The target is a protein from Rhodobacterales annotated as a dihydroxy-acid dehydratase, possibly just one domain of it. The binding site spans a face of beta strands together with neighbouring helical segments and loops. The binder is a 64-residue minibinder. Every structure and binding outcome here comes from computation, with nothing measured in a laboratory.

Target sequence: MRIWLAPILALCLSGCLQLGGGTSPVPVLREAELAGGNVVLRPPSGYCVDAGSVVNRAQGGFALIGSCASLSGDTSGVFVEPAIITISASPIGEGGVSTDSRDFQQALGRGRILRAINREGLALLQVEGGSTVPPKADPRHWRGLMTVGDTVLGLALYGAPDSAMVSDRGMRFMLDLVDAIRRDSPAR

Starting binder: MKRIPLTLVLTQKEYDELMKSKLVDNYILVNVPRLGIVFVTFLVSPKKAKEVSEFVDDLKEKEK

Backbone model:
Amino acid sequence: MRIWLAPILALCLSGCLQLGGGTSPVPVLREAELAGGNVVLRPPSGYCVDAGSVVNRAQGGFALIGSCASLSGDTSGVFVEPAIITISASPIGEGGVSTDSRDFQQALGRGRILRAINREGLALLQVEGGSTVPPKADPRHWRGLMTVGDTVLGLALYGAPDSAMVSDRGMRFMLDLVDAIRRDSPAR
Amino acid sequence: MKRIPLTLVLTQKEYDELMKSKLVDNYILVNVPRLGIVFVTFLVSPKKAKEVSEFVDDLKEKEK
Repeated sequence: MRIWLAPILALCLSGCLQLGGGTSPVPVLREAELAGGNVVLRPPSGYCVDAGSVVNRAQGGFALIGSCASLSGDTSGVFVEPAIITISASPIGEGGVSTDSRDFQQALGRGRILRAINREGLALLQVEGGSTVPPKADPRHWRGLMTVGDTVLGLALYGAPDSAMVSDRGMRFMLDLVDAIRRDSPAR
Repeated sequence: MKRIPLTLVLTQKEYDELMKSKLVDNYILVNVPRLGIVFVTFLVSPKKAKEVSEFVDDLKEKEK
């Protein structure tokens, strides 16, 4: 059994997901806006927005979310599993957007769908492999598509090998994130 | 024809190769140098998404 999980998980994130590679903390936010304020992000407790990643455009944008501890270097708070979550926002436009998970599957390349959750305005997939997995991450990851007013969001969640975030904990995180975005965004 | 968002996780080199291919031309680019990763999002048809994803899969296979 893994009796040293807390310190080892922090080291695994740094070693496995050395995507930032930095020794310096980065600024974090508890909230960010995309699509000119039509999309509001408030991550679940223990997770923060990477302030430097935020691109807020009138009809779109991008943000990266990680554990507050991993981003800030301050480990005094509540422990959460490290993860990288990406949110990209685009205008739906005249052609519309499909929320059919079968269409979303086309974007997976060689990835395999392990689970699919479909709800009104939301497609959420657990995927294994494919071209979208960062180096040193678990090949399993979550991908989501949701609509907020006239904006479509592409969501992705990556974690360290064998992290609960790439399985059931990640599903709950993604559903909580989706619910918060819907609750907090004016466009709904 | 309805579209879907396609988000890719690329190195700078892979991004440069993708742009040279002319497979896509409308996107939201985010480069996060601290992470060594270029996140790119396209809103494309499912067929185009498959083409681009397979192209990127082939690039990554060559790199091991």

Each round makes one mutation in the binder and compares the result with the running best, which at first is the starting design.

Q: Would the R3E variant be predicted to bind the target less well than the running best?

A: No, it is predicted to bind better. In the binder's opening loop, R3 hydrogen-bonds to the backbone of target I92, while its main chain pairs with target G96 and S98. Glutamate keeps the pairing and gives up the I92 bond. Losing a bond does not explain a gain, so arginine itself may be a poor fit here. R3E is carried forward.

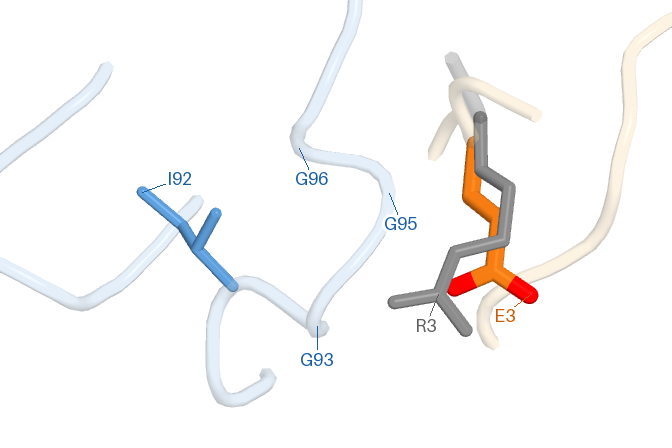
R3E beside target I92, G93, G95 and G96, with the old side chain gray, the new one orange and target residues blue. Dashes in these pictures mark polar contacts in a single prediction; only those that persist from model to model count as bonds in the text.

Q: Does V32I make the binder bind the target better in the model?

A: No, predicted binding is far worse. V32, on the binder's second strand, only grazes target L64, and isoleucine makes no lasting contact. So small a change in contacts cannot account for the drop, though the extra carbon might disturb the binder's own packing. V32 stays.

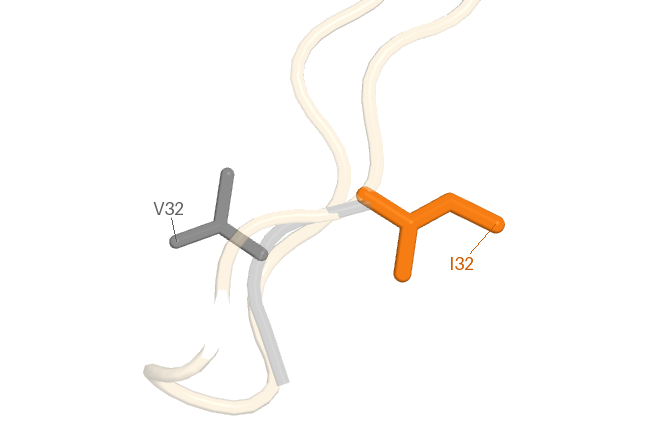
V32I, with the old binder overlaid on the new pose and no target residue near enough to draw.

Q: Is L29K an upgrade over the running best for predicted binding?

A: Yes, a large predicted upgrade. Position 29 is on the second strand, and neither leucine nor lysine holds a contact with the target. Elsewhere, binder L35 now rests against target I84. The benefit is probably indirect, perhaps because lysine favors a better fold or placement of the sheet. The running best becomes R3E/L29K.

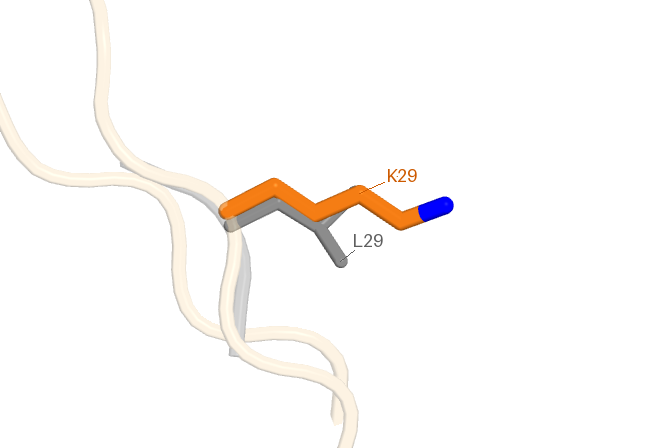
L29K, with no target residue close enough to be shown.

Q: Is predicted binding to the target enhanced by the L6N variant?

A: No, it is essentially unaltered in the model. L6, on the first strand, lightly brushes target A107 and R143. Asparagine's polar amide forms a hydrogen bond with R143, but binder D57 loses its backbone bond to target R110. The changes may offset each other, and L6 is kept.

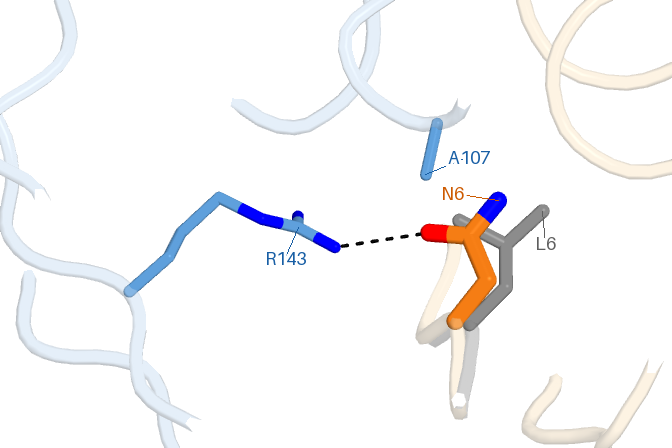
L6N with target A107 and R143.

Q: Is the T41S variant expected to bind less well than the running best?

A: No, it is expected to bind about as well. On the third strand, T41 sits against target S88 and hydrogen-bonds to it. Serine, a methyl group smaller, loses that bond and only skims S88 and F62. The bond appears dispensable, but with nothing gained, T41 remains.

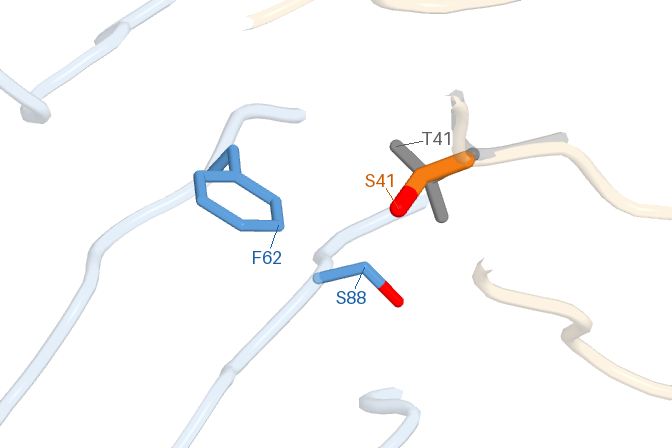
T41S with target F62 and S88.

Q: True or false: the E3A variant is predicted to bind less tightly than the running best.

A: False; predicted binding is roughly equal. Alanine preserves the loop's main-chain bonds to target G96 and S98. This suggests that the gain from R3E owes more to removing arginine than to adding a negative charge. E3 stays.

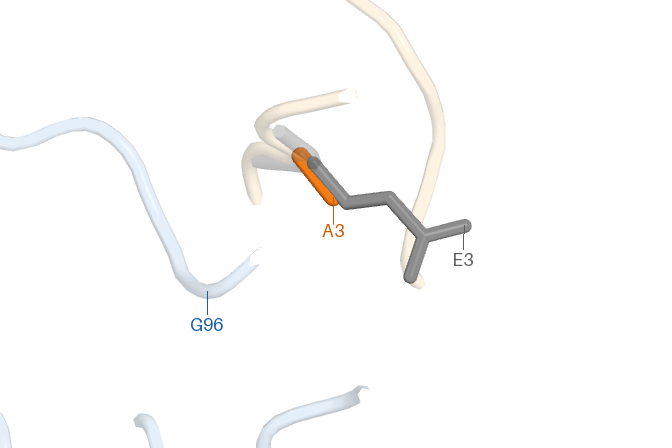
E3A next to target G96.

Q: Would the E3G variant bind less well than the running best in the model?

A: No, it is predicted to bind about as well. Even without a side chain, position 3 pairs with target G96 and S98. Binder L35 loses touch with target I84 at no evident cost, so that contact is unlikely to explain the benefit of L29K by itself. Glycine is not adopted.

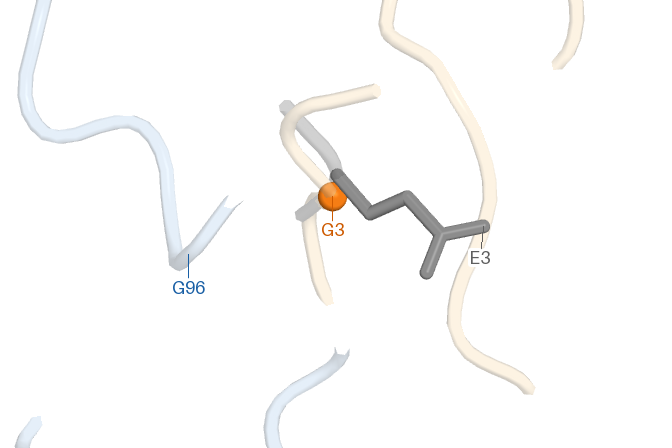
E3G next to target G96.

Q: Does V30Y improve predicted binding to the target?

A: No, the variant is predicted to bind far worse. V30, on the second strand, lies against the ring of target F62. Tyrosine touches both F62 and V55, but the binder loses the L35 contact with target I84 and the D57 backbone bond to target R110. The bulky ring may be prying the binder out of position. V30 is retained.

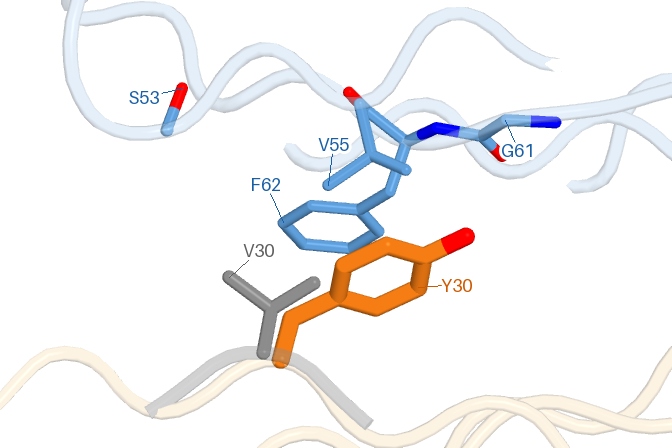
V30Y among target S53, V55, G61 and F62.

Q: Is I4V a predicted upgrade over the running best?

A: No, the model makes it a sideways move. I4, on the first strand, nestles against target D103, F104 and L145. Valine keeps D103 and F104 but no longer reaches L145. A slightly shorter branched, nonpolar side chain seems sufficient, although I4 stays.

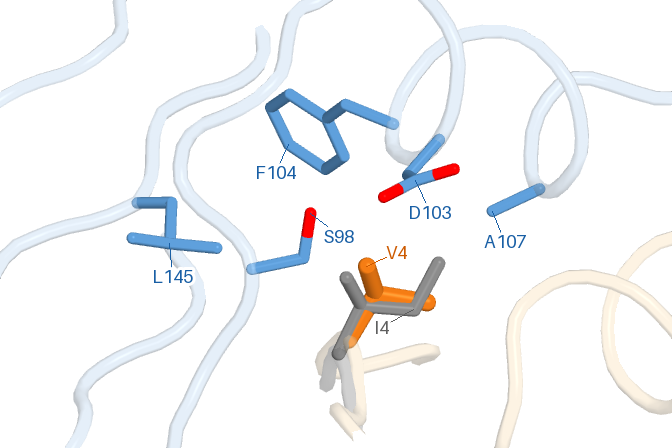
I4V with target S98, D103, F104, A107 and L145.

Q: Is modelled binding enhanced by the I28F variant?

A: No, modelled binding is diminished. On the second strand, I28 fits against target V55, R57 and G61. Phenylalanine keeps R57 and G61 but loses V55, and binder D57 again loses its backbone bond to target R110. A flat ring probably fits this patch less snugly than a branched chain. I28 is kept.

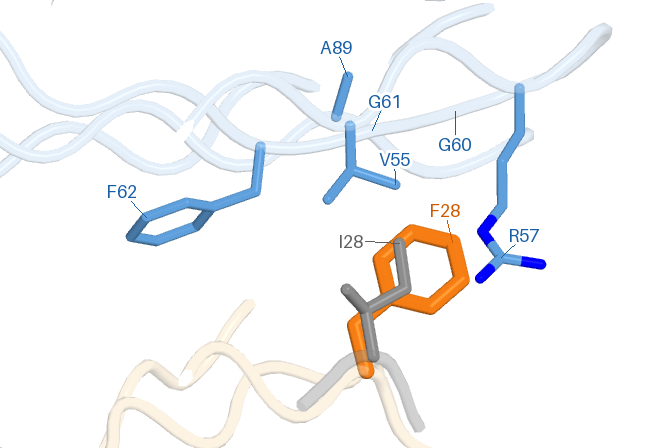
I28F with target V55, R57, G60, G61, F62 and A89.

Q: Is the P5S variant expected to bind less well than the running best?

A: Yes, it is expected to bind less well. P5, on the first strand, sets its ring on a nonpolar patch formed by target L145, V152 and G154. Serine trades this for a hydrogen bond to target S88. Binder K50 also loses its backbone bond with target Q106, and binder D57 its packing against target S131. The new bond apparently cannot replace proline's fit, so P5 stays.

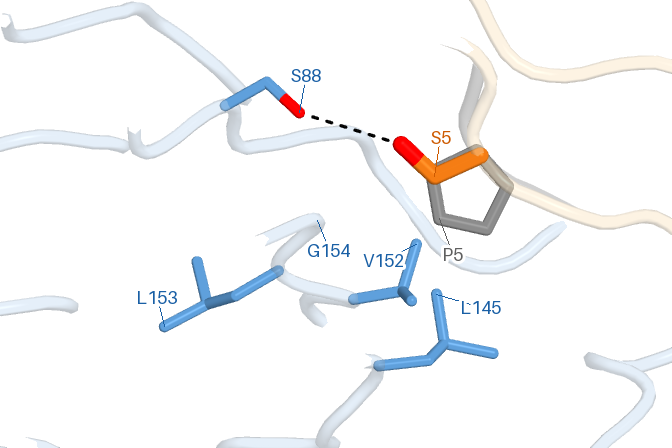
P5S with target S88, L145, V152, L153 and G154.

Q: True or false: the P5R variant is predicted to bind less tightly than the running best.

A: True, and the predicted loss is large. Arginine lies along target S88 and G154 and hydrogen-bonds to S90, leaving L145 and V152 behind. Binder I4 shifts from target D103 to A107. A long, charged side chain seems ill suited to this compact, greasy spot, and it is discarded.

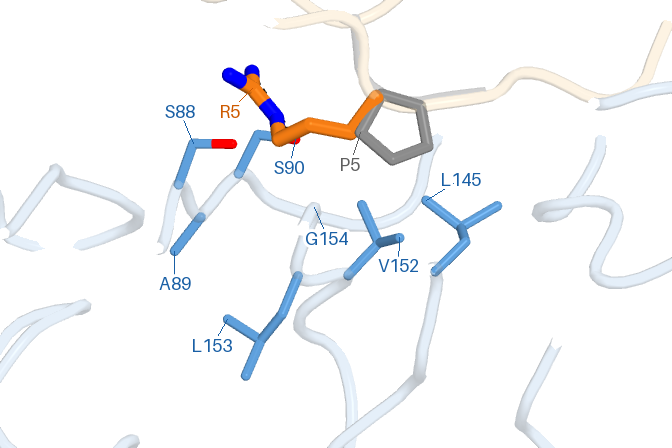
P5R with target S88, A89, S90, L145, V152, L153 and G154.

Q: Would the S53W variant be expected to bind less well than the running best?

A: No, it is expected to bind about as well. Binder S53, in the second helix, hydrogen-bonds to the backbone of target A107. Tryptophan also makes that bond and spreads across target L108, G109, S131 and T132. However, binder E3 loses its pairing with target G96 and S98, and binder I4 moves from target D103 to A107. Gains at the helix may be cancelled by these losses, and S53 remains.

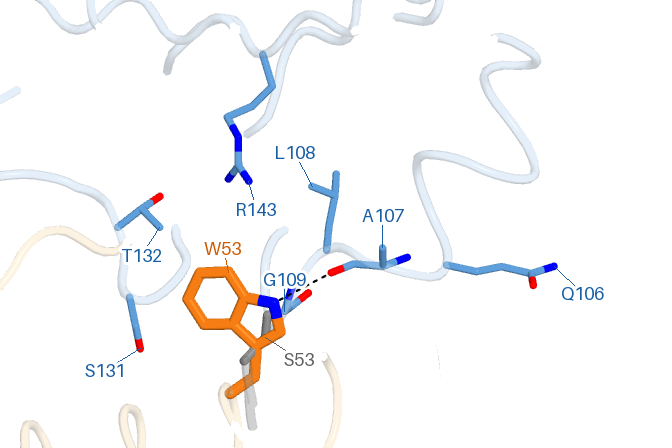
S53W with target Q106, A107, L108, G109, S131, T132 and R143.

Q: Does P5W make the binder bind better in the model?

A: No, predicted binding is worse. Tryptophan keeps target V152 and G154 and adds S88, A89 and S90, but misses L145. Binder T41 gains contact with target F62, while binder I28 loses target V55 and the bond between binder K50 and target Q106 disappears. The large ring probably displaces the binder, so proline is kept.

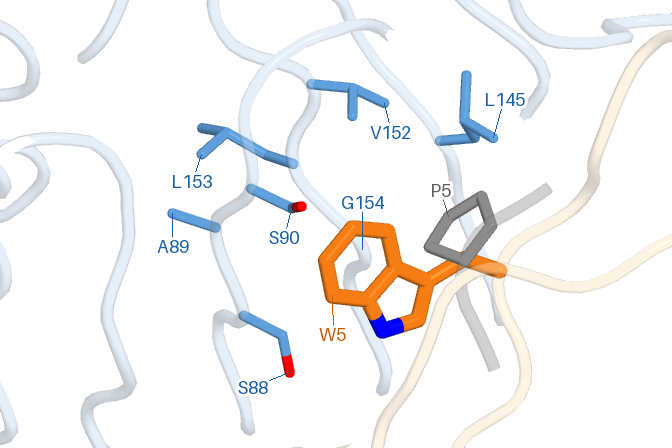
P5W with target S88, A89, S90, L145, V152, L153 and G154.

Q: Is E3L an upgrade over the running best for predicted binding?

A: No, it is a sideways move in the prediction. Leucine makes the same main-chain bonds to target G96 and S98 as glutamate, alanine and glycine. The target seems to read mainly the backbone here, gaining nothing from a greasy side chain. E3 stays.

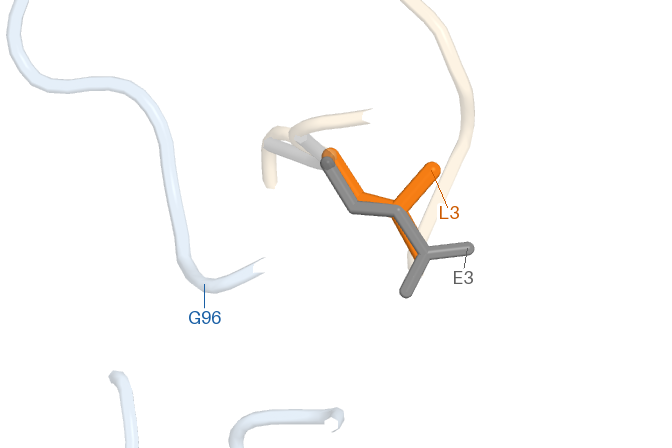
E3L next to target G96.

Q: Is predicted binding enhanced by the V9Y variant?

A: No, predicted binding is diminished. V9, on the first strand, tucks against target T132 and P134. Tyrosine keeps both, reaches Y158 and T86, and hydrogen-bonds to T86, while binder D57 loses its backbone bond to target R110. That bond also vanishes harmlessly with L6N, so crowding by the ring may be the likelier cause. V9 is retained.

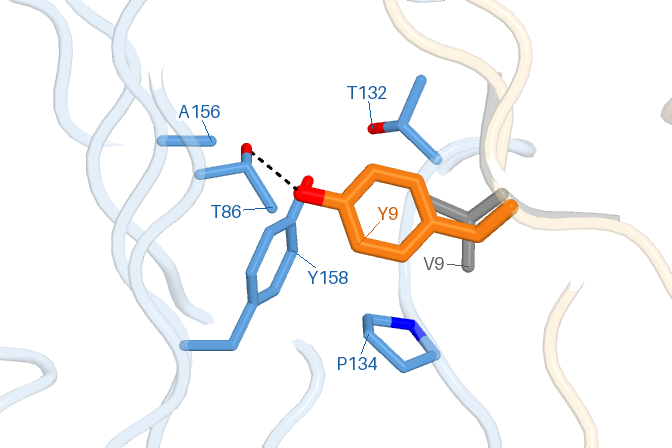
V9Y with target T86, T132, P134, A156 and Y158.

Q: Is the P5V variant expected to bind less well than the running best?

A: Yes, it is expected to bind less well. Valine touches target L145, V152 and G154 just as proline does, and binder T7 gains a hydrogen bond to target S88. Yet binder I4 loses target D103, binder L43 loses target V152, and binder K50 loses its backbone bond with target Q106. Covering the patch seems insufficient: proline's ring, which restricts the backbone, may also position the rest of the interface. P5 stays.

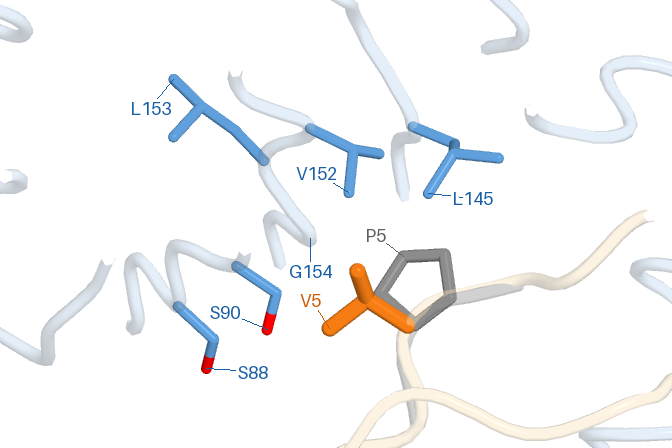
P5V with target S88, S90, L145, V152, L153 and G154.

The best design overall is R3E/L29K, predicted to bind far better than the start, with a confidently modelled interface.

Final binder: MKEIPLTLVLTQKEYDELMKSKLVDNYIKVNVPRLGIVFVTFLVSPKKAKEVSEFVDDLKEKEK

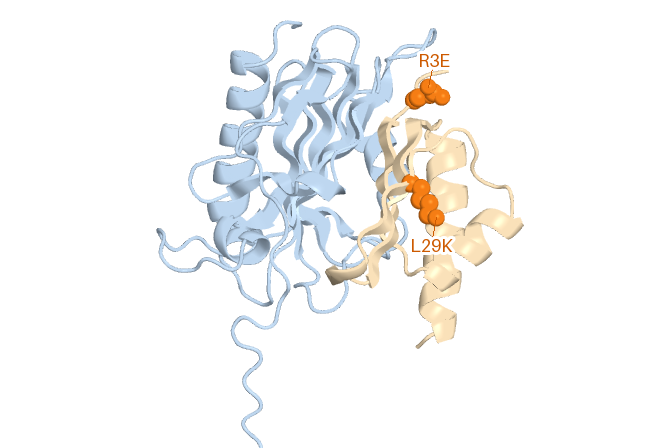
The whole final complex, with the target pale blue, the binder pale orange and the side chains that differ from the start as orange spheres.

Against this target, the predictions favor compact, nonpolar side chains on the binder's strands. They favor proline at 5 against target L145, V152 and G154, isoleucine or valine at 4 beside target F104, valine at 9 by target T132 and P134, isoleucine at 28 by target V55, and valine at 30 on target F62. Binder F39 lies over target F62, L64 and T86, while binder R34 and D58 form salt bridges with target D50 and R110, and binder D57 hydrogen-bonds to target R110 and S131. These last four binder positions are never varied, so their importance is untested.

The predictions also favor lysine over leucine at 29 and valine over isoleucine at 32, though neither position offers much direct contact. Position 3 pairs through its backbone and accepts every residue tried in place of arginine, and positions 6, 41 and 53 tolerate their substitutions. The changes to avoid are arginine at 3, replacing P5, lengthening V32, and aromatic rings at 9, 28 or 30, since touching more of this target does not by itself improve predicted binding.